The target is an RCK C-terminal domain-containing protein from Alphaproteobacteria.

Target sequence: MNAFTTAMNMIFADRNMAVDALWLAGGVGPGVAVRVIRKSPDEITPFGAGRILSETTRLDARIADLPTPAPGDLIRIGAEDFILQGEPKLDRERLIWSLDTRPA

Starting nanobody, numbered sequentially along the chain: EVQLVESGGRLVRTGGSLRLSCAASGRTFSISMMGWFRQAPGKEREVVAAIIVSSGAPWHADFVKGRFTISRDNAKNTVYLQMNSLKPEDTAVYYCAAHAYDPRRGEPGDYWGQGTQVTVSS

This is the structural model for those sequences.
């Protein structure tokens, strides 16, 4: 238990900041309901960035809701499917996963 | 280890505005959440606002809704609290806090700044 537990839980319960999703381990099965926060993936800066536009989407999820994320897992938000890519940070240093995903 | 340094607290009149800043240093890559807490004399410390570092998703306590806004610098090591429409009951010491891995304990923990005094006069 930590000083931020209440604020974290309120953020993920907020209908404007977080959304309902399904986590399908290995991309199969009925899925497990989770709350996720979706961050816009595309950013173009007017100076110096020269960045390649990416269709990746970053999703935040509480570790308690999504204990064993792995590359290839599917997150479903409404009609959209997202595939976890790269190894999630699996250390126990954080309350929250920050997940890189790509469109299915 | 994370160090937090607050600044910006001062005396302001009712209805005034103030911006608090908190700079984080040290093992900042391990910070998952940052926020502002306050403690008035004779009262328990209470969370005012918090932000998830990775997404920037904010939360504000009901007693400051519409008046205070937490935000984070794009450099991601500094958080701010914009305080508008200040009232005498906002008088308190404001603490910056972070939730981050503590290598001495081998588990996550909370880190606290020294606090900055905000006083709102009639």

All structures and outcomes here are predicted by a model, not measured in an experiment.

What happens when the binder takes p.Pro58Ala in CDR2 and p.Pro103Tyr in CDR3?

Result: The variant ranks higher than the start and becomes the running best. Pro58 rests against target Met17, whereas Ala58 only grazes target Ile11 and Met17. Position 103 has no lasting contact either way, and binder Phe29 and Ser32 let go of target Arg94. The contacts do not explain the gain.

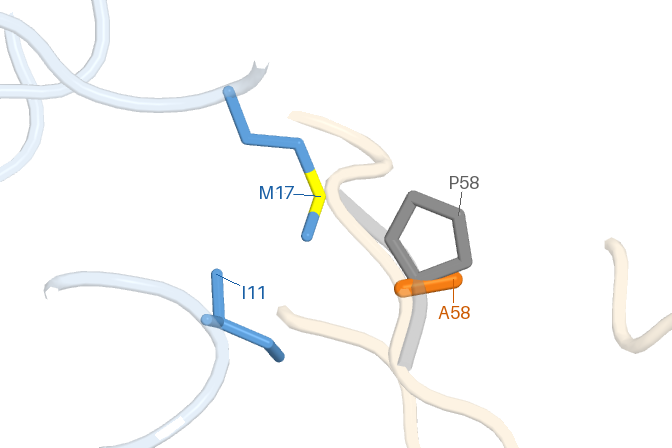
The p.Pro58Ala site near target Ile11 and Met17, with the old side chain gray, the new one orange and target residues blue. The close-ups each come from a single predicted structure, whose polar contacts are dashed; only those that persist from model to model count as bonds in the text.

How does the binder fare with p.Met33Tyr in CDR1, p.Ser54Tyr and p.Ala58Met in CDR2, and p.Asp110Tyr in CDR3?

Result: It ranks about level, so the running best stays. The binder adopts a different pose. Met33 lies against target Phe4, Met8, Leu95 and Ile96, while Tyr33 meets Ile37 and hydrogen-bonds to Asp60. Position 54 trades hydrogen bonds with target Lys39, Arg58 and Asp60 for contact with Ser40, and position 58 stays peripheral. Position 110 moves from target Ala3 to Phe4, Arg92 and Glu93. The new contacts may roughly offset the lost ones.

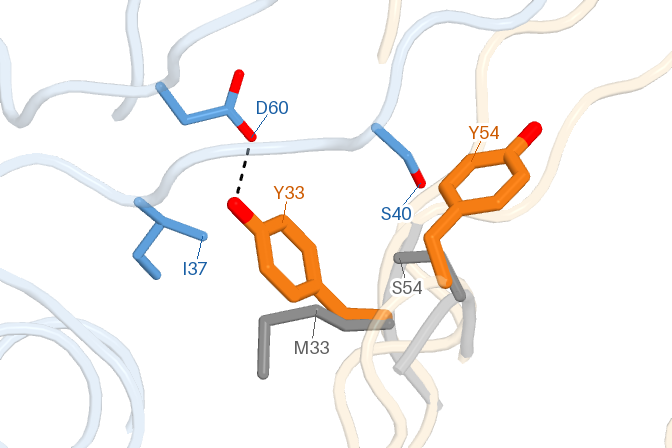
The p.Met33Tyr and p.Ser54Tyr sites with target Ile37, Ser40 and Asp60, the old binder overlaid on the new pose.

What does p.Pro108Tyr in CDR3 do?

Result: This variant ranks higher and is carried forward. Pro108 touches only Glu93 of the target, while Tyr108 lies along Asp91, Glu93 and Arg94 and hydrogen-bonds to Arg94. A broad ring with a polar tip plausibly suits this charged loop. Nearby, binder Asp110 moves its hydrogen bond from the backbone of target Ala3 to Asn2, which binder His99 stops touching.

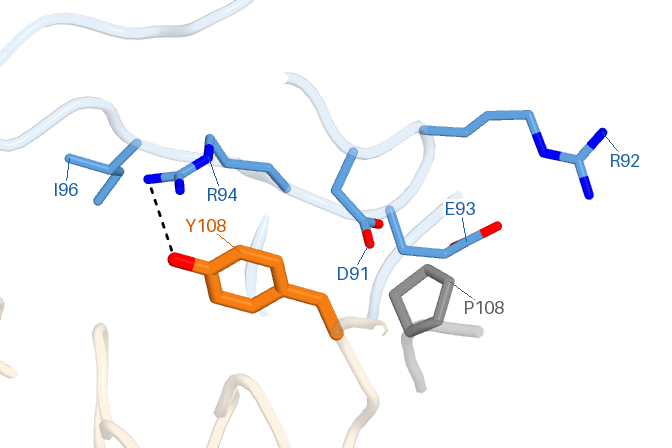
The p.Pro108Tyr site beside target Asp91, Glu93 and Arg94.

What comes of p.Ala98Val in CDR3?

Result: The ranking hardly moves, and the mutation is not kept. Alanine and valine both just brush target Phe4, so the extra methyl groups seem to add little to the interface.

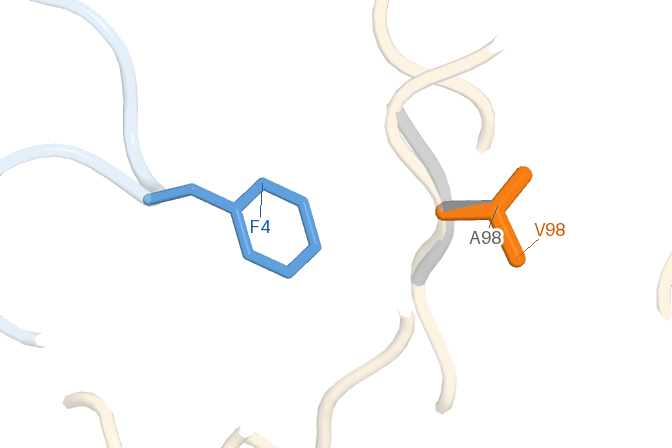
The p.Ala98Val site with target Phe4.

What if p.Phe29Asp and p.Met34Phe in CDR1 join p.Arg105Glu and p.Tyr108Pro in CDR3?

Result: The variant ranks far lower and is dropped. Pro108 keeps none of the tyrosine's hold on target Asp91, Glu93 and Arg94, and binder His99 loses its hydrogen bond to the backbone of target Glu93. The other mutated positions have little or no contact before or after. Losing Tyr108 is the likeliest cause, though this variant does not isolate it.

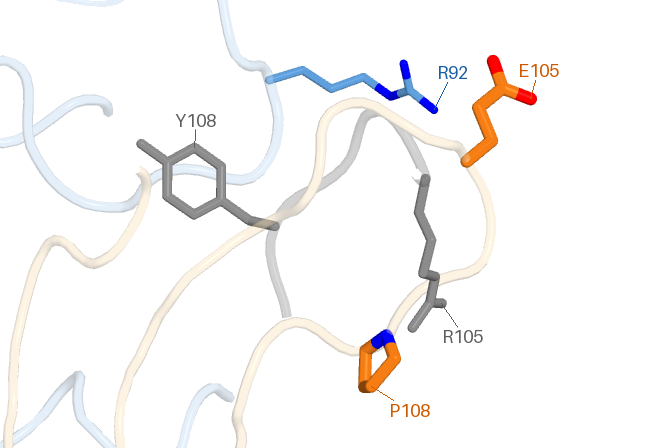
The p.Tyr108Pro and p.Arg105Glu sites with target Arg92, the old binder overlaid on the new pose.

How does p.Tyr108Gln compare with the running best?

Result: It ranks lower, so tyrosine stays. Gln108 still touches target Glu93 and Arg94 and bonds to the Glu93 backbone, but lacks the Asp91 contact and the Arg94 hydrogen bond. Binder His99 and Asp110 also lose hydrogen bonds, and binder Arg72 comes near the like-charged target Lys39. A flexible polar side chain appears not to replace the ring.

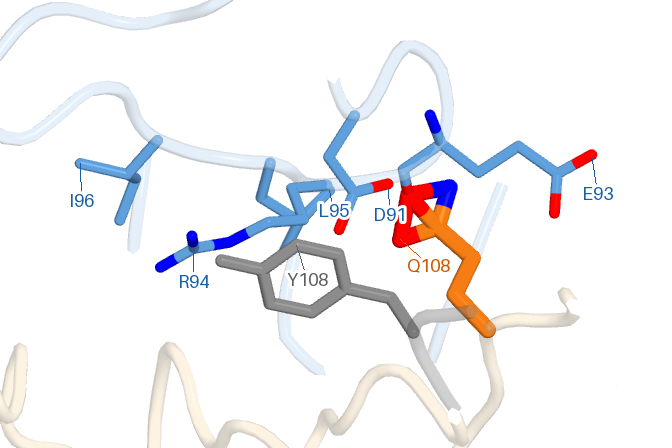
The p.Tyr108Gln site among target Asp91, Glu93 and Arg94.

What is the effect of p.Ser54Lys with p.Tyr108Lys?

Result: The pair ranks lower and is set aside. Ser54 hydrogen-bonds to target Asp60, whereas Lys54 sits near target Arg94, where the positive charges may repel. Lys108 touches target Glu93 and bonds to its backbone, but gives up Asp91 and Arg94. Either mutation could be responsible.

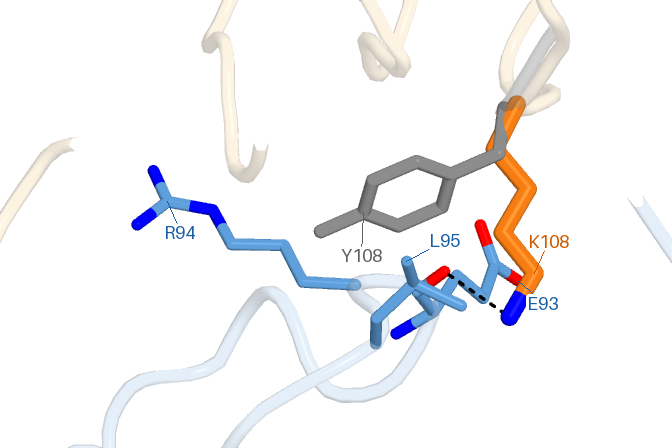
The p.Tyr108Lys site with target Glu93, Arg94 and Leu95, the old binder overlaid on the new pose.

Where do p.Met33Trp and p.Asp110His leave the design?

Result: It ranks lower, and neither mutation is kept. In a different pose, Trp33 retains target Phe4 but exchanges Met8 and Ile96 for Ala7 and Ile11. His110 lacks the aspartate's bond to target Asn2, instead touching Phe4 and Glu93 and making backbone hydrogen bonds to Arg92 and Glu93. Flexible methionine may fit the original hydrophobic patch better than a rigid ring, but the two mutations cannot be separated.

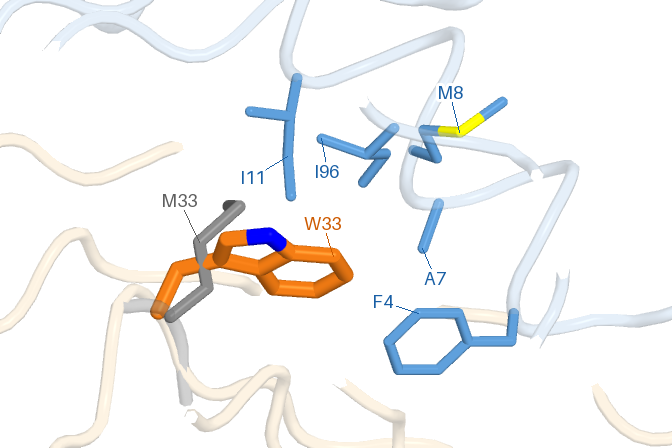
The p.Met33Trp site with target Phe4, Ala7, Met8, Ile11 and Ile96, the old binder overlaid on the new pose.

What follows from p.Asp110Gly alone?

Result: The design ranks far lower, so Asp110 remains. Glycine has no side chain to hydrogen-bond with target Asn2 and finds no other lasting contact, and the pose shifts. The aspartate probably helps position CDR3, and glycine's flexibility may loosen the loop further.

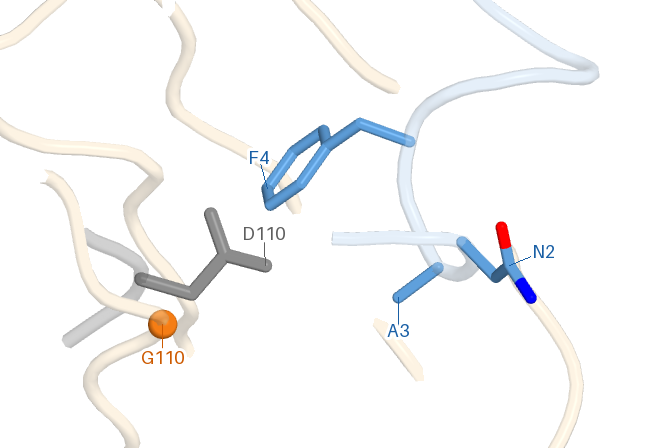
The p.Asp110Gly site beside target Asn2, Ala3 and Phe4.

How does p.Ser54Asn in CDR2 fare?

Result: It ranks about even with the running best and is not adopted. Asn54 preserves the serine's hydrogen bond to target Asp60, rests against that residue and adds a bond to target Ser98. The site appears to accept either small polar side chain, with no evident benefit from the added contacts.

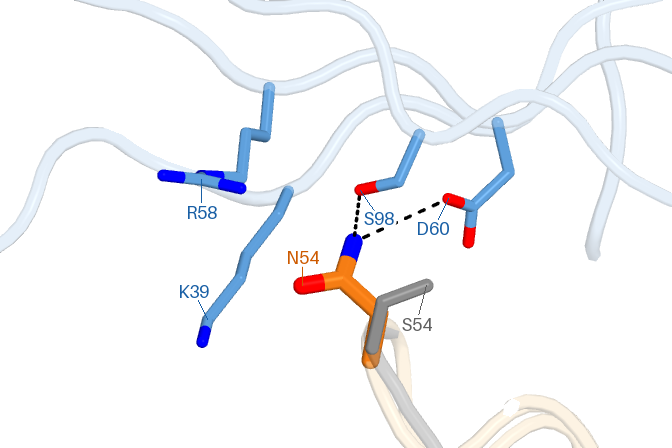
The p.Ser54Asn site with target Lys39, Arg58, Asp60 and Ser98.

What about p.Ser54Asn and p.Ala58Ile in CDR2 together with p.Ala98Val and p.Arg104Ser in CDR3?

Result: The combination ranks higher, and all four mutations enter the running best. Asn54 keeps the bond to target Asp60 and now nestles against both Arg58 and Asp60. Like the alanines they replace, Ile58 only skims target Ile11 and Met17, and Val98 target Phe4. Position 104 has no lasting contact either way, and binder Ala50 loses contact with target Phe4. Since p.Ser54Asn and p.Ala98Val are each neutral alone, the gain may come from the other two or from the combination; the contacts do not settle it.

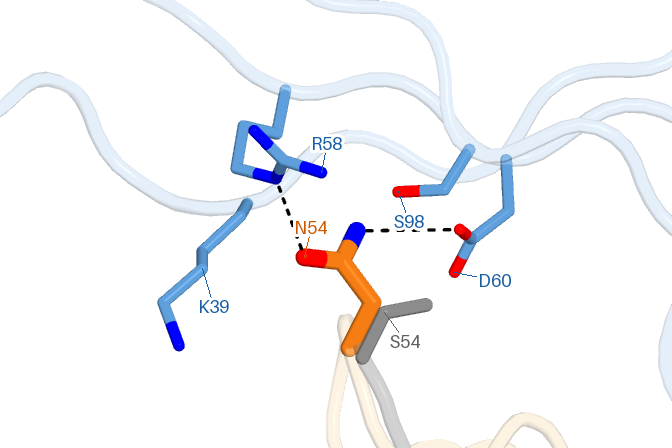
The p.Ser54Asn site in this variant, with target Lys39, Arg58, Asp60 and Ser98.

What happens with p.Asn54Ser and p.Tyr108Pro, which restore two starting residues?

Result: This variant ranks lower and is discarded. Ser54 still bonds to target Asp60 but loses the packing against Arg58 and Asp60. Tyr108, which in the running best now lies along target Lys89, Leu90 and Asp91, gives way to a proline that scarcely reaches Glu93. Binder Asp110 also loses its bond to target Asn2. Reduced contact at either site could contribute.

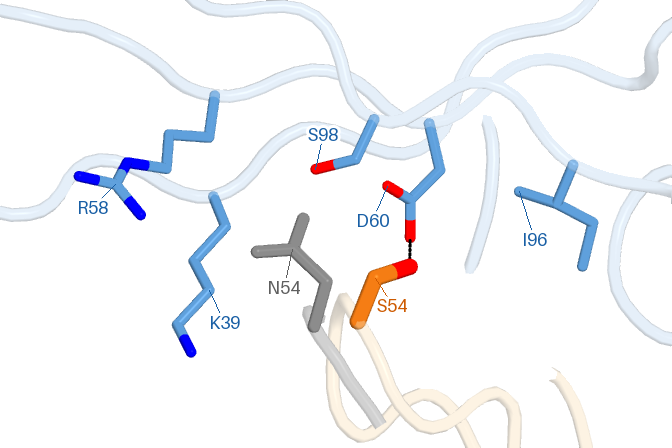
The p.Asn54Ser site near target Arg58, Asp60 and Ser98.

What does p.Ala57Val in CDR2 do?

Result: The variant ranks far lower, leaving Ala57 in place. Both residues touch target Ile37, but with valine the pose shifts. Binder Met33 loses target Met8 and Ile96, and binder Ile52 loses target Phe12. New contacts, including a hydrogen bond from binder Trp59 to target Asp14, do not compensate. The branched side chain seems too large here, prying the binder off the hydrophobic patch.

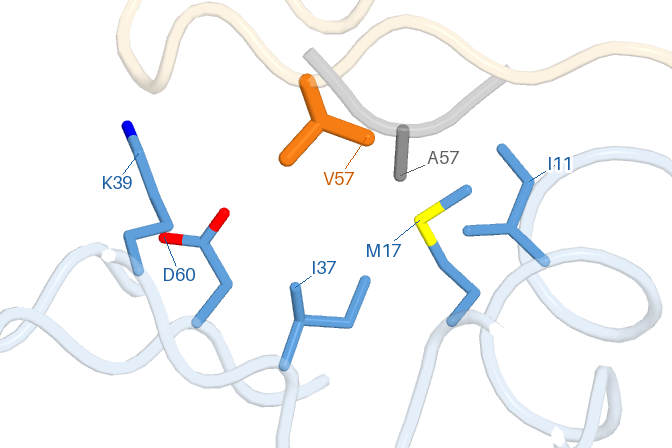
The p.Ala57Val site with target Ile11, Met17, Ile37 and Lys39.

How does p.Tyr108Pro fare by itself?

Result: It ranks far lower, and the running best holds. Contact with target Lys89, Leu90 and Asp91 is replaced by contact with Glu93 alone, and binder Asp110 again loses its bond to target Asn2. This isolates the value of the tyrosine, which probably comes from covering the loop broadly. The contacts do not clearly explain why the drop is smaller when p.Asn54Ser accompanies it.

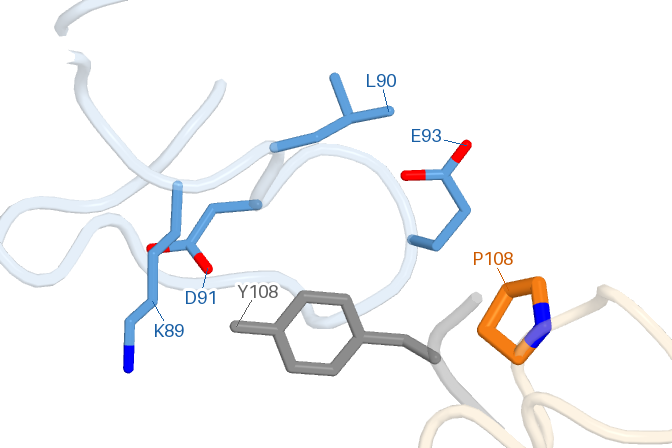
The p.Tyr108Pro site beside target Lys89, Leu90, Asp91 and Glu93.

What comes of p.Met34Val in CDR1, p.Ala57Leu in CDR2, and p.Tyr101Asp and p.Tyr103Gln in CDR3?

Result: Together they rank far lower, and none is retained. Leu57 reaches target Lys39 as well as Ile37, and the pose shifts: binder Met33 loses target Ile96, binder Ile52 loses target Phe12, and binder Asn54 loses its bond to target Asp60. Both tyrosines lean on target Lys89, while their replacements find no stable partner. Position 34 stays marginal. The resemblance to p.Ala57Val suggests crowding at 57, though the lost rings may also matter.

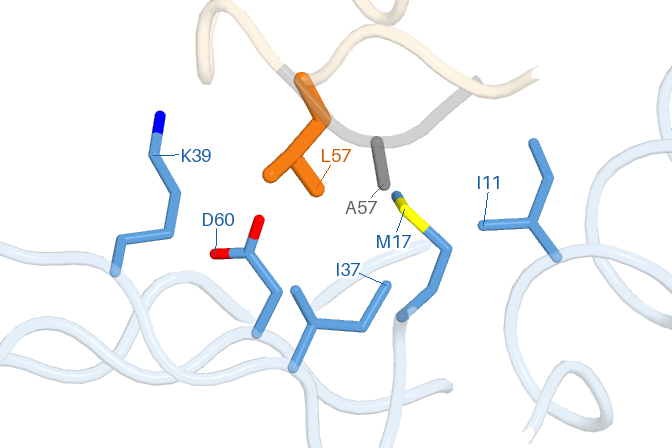
The p.Ala57Leu site with target Ile37, Lys39 and Asp60.

What if p.Ile58Met in CDR2 comes with p.His99Asp, p.Ser104Arg and p.Tyr108Pro in CDR3?

Result: The variant ranks far lower and is not kept. His99 touches target Phe4, Asp91, Glu93 and Leu95 and hydrogen-bonds to Asp91. Asp99 keeps target Phe4 and bonds to Asn2 and the Leu95 backbone, but leaves the two acidic residues, perhaps through charge repulsion. Pro108 again gives up target Lys89, Leu90 and Asp91 for Glu93, while contacts at 58 and 104 are unchanged. Because p.Tyr108Pro alone causes a large drop, any cost of p.His99Asp remains uncertain.

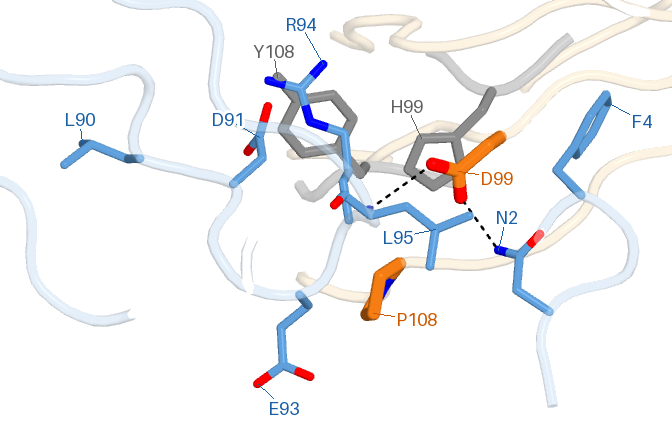
The p.His99Asp and p.Tyr108Pro sites with target Asn2, Phe4, Asp91, Glu93 and Leu95.

The best design overall carries p.Ser54Asn, p.Pro58Ile, p.Ala98Val, p.Pro103Tyr, p.Arg104Ser and p.Pro108Tyr. It ranks far higher than the start, and its interface is predicted with confidence.

Final sequence: EVQLVESGGRLVRTGGSLRLSCAASGRTFSISMMGWFRQAPGKEREVVAAIIVNSGAIWHADFVKGRFTISRDNAKNTVYLQMNSLKPEDTAVYYCAVHAYDYSRGEYGDYWGQGTQVTVSS

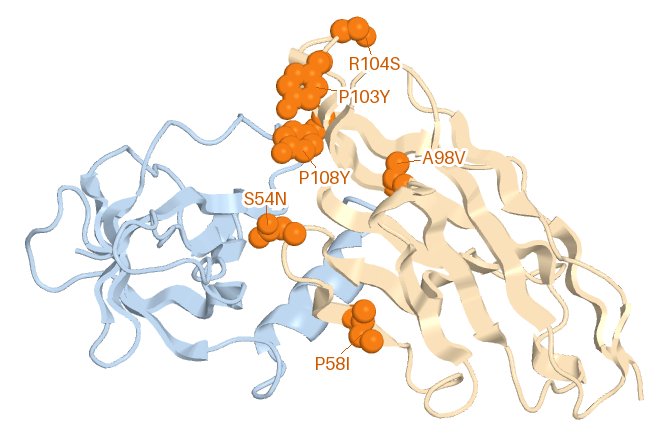
The whole final complex, with the target pale blue, the binder pale orange and side chains that differ from the start as orange spheres.

What does this target want from a binder?

The predictions favor hydrophobic cover for the target's N-terminal helix and nearby Ile96. Binder Met33 lies on target Phe4, Met8 and Ile96, binder Ile52 on Ile11, Phe12 and Ile96, and binder Trp59 on Ala7, Met10 and Ile11. Binder Phe37, Ala97 and Trp112 complete the cover around target Ala3 and Phe4.

Along the target's charged loop from Lys89 to Glu93, they favor tyrosine at binder position 108, the best-supported gain. Beside it, binder His99 bonds to target Asp91, binder Tyr101 and Tyr103 rest on target Lys89, and binder Glu107 forms a salt bridge with target Arg92, though none of these is tested alone. Elsewhere they favor serine or asparagine at 54, bonding with target Asp60 alongside binder Ser55, a small alanine at 57 against target Ile37, and aspartate at 110 to reach target Asn2.

The predictions disfavor proline or glutamine at 108, added bulk at 57 and glycine at 110. Lysines at 54 and 108, and tryptophan at 33 with histidine at 110, also rank lower, though only as pairs. New contacts are not enough in themselves: the favored designs add them while keeping the hydrophobic patch covered.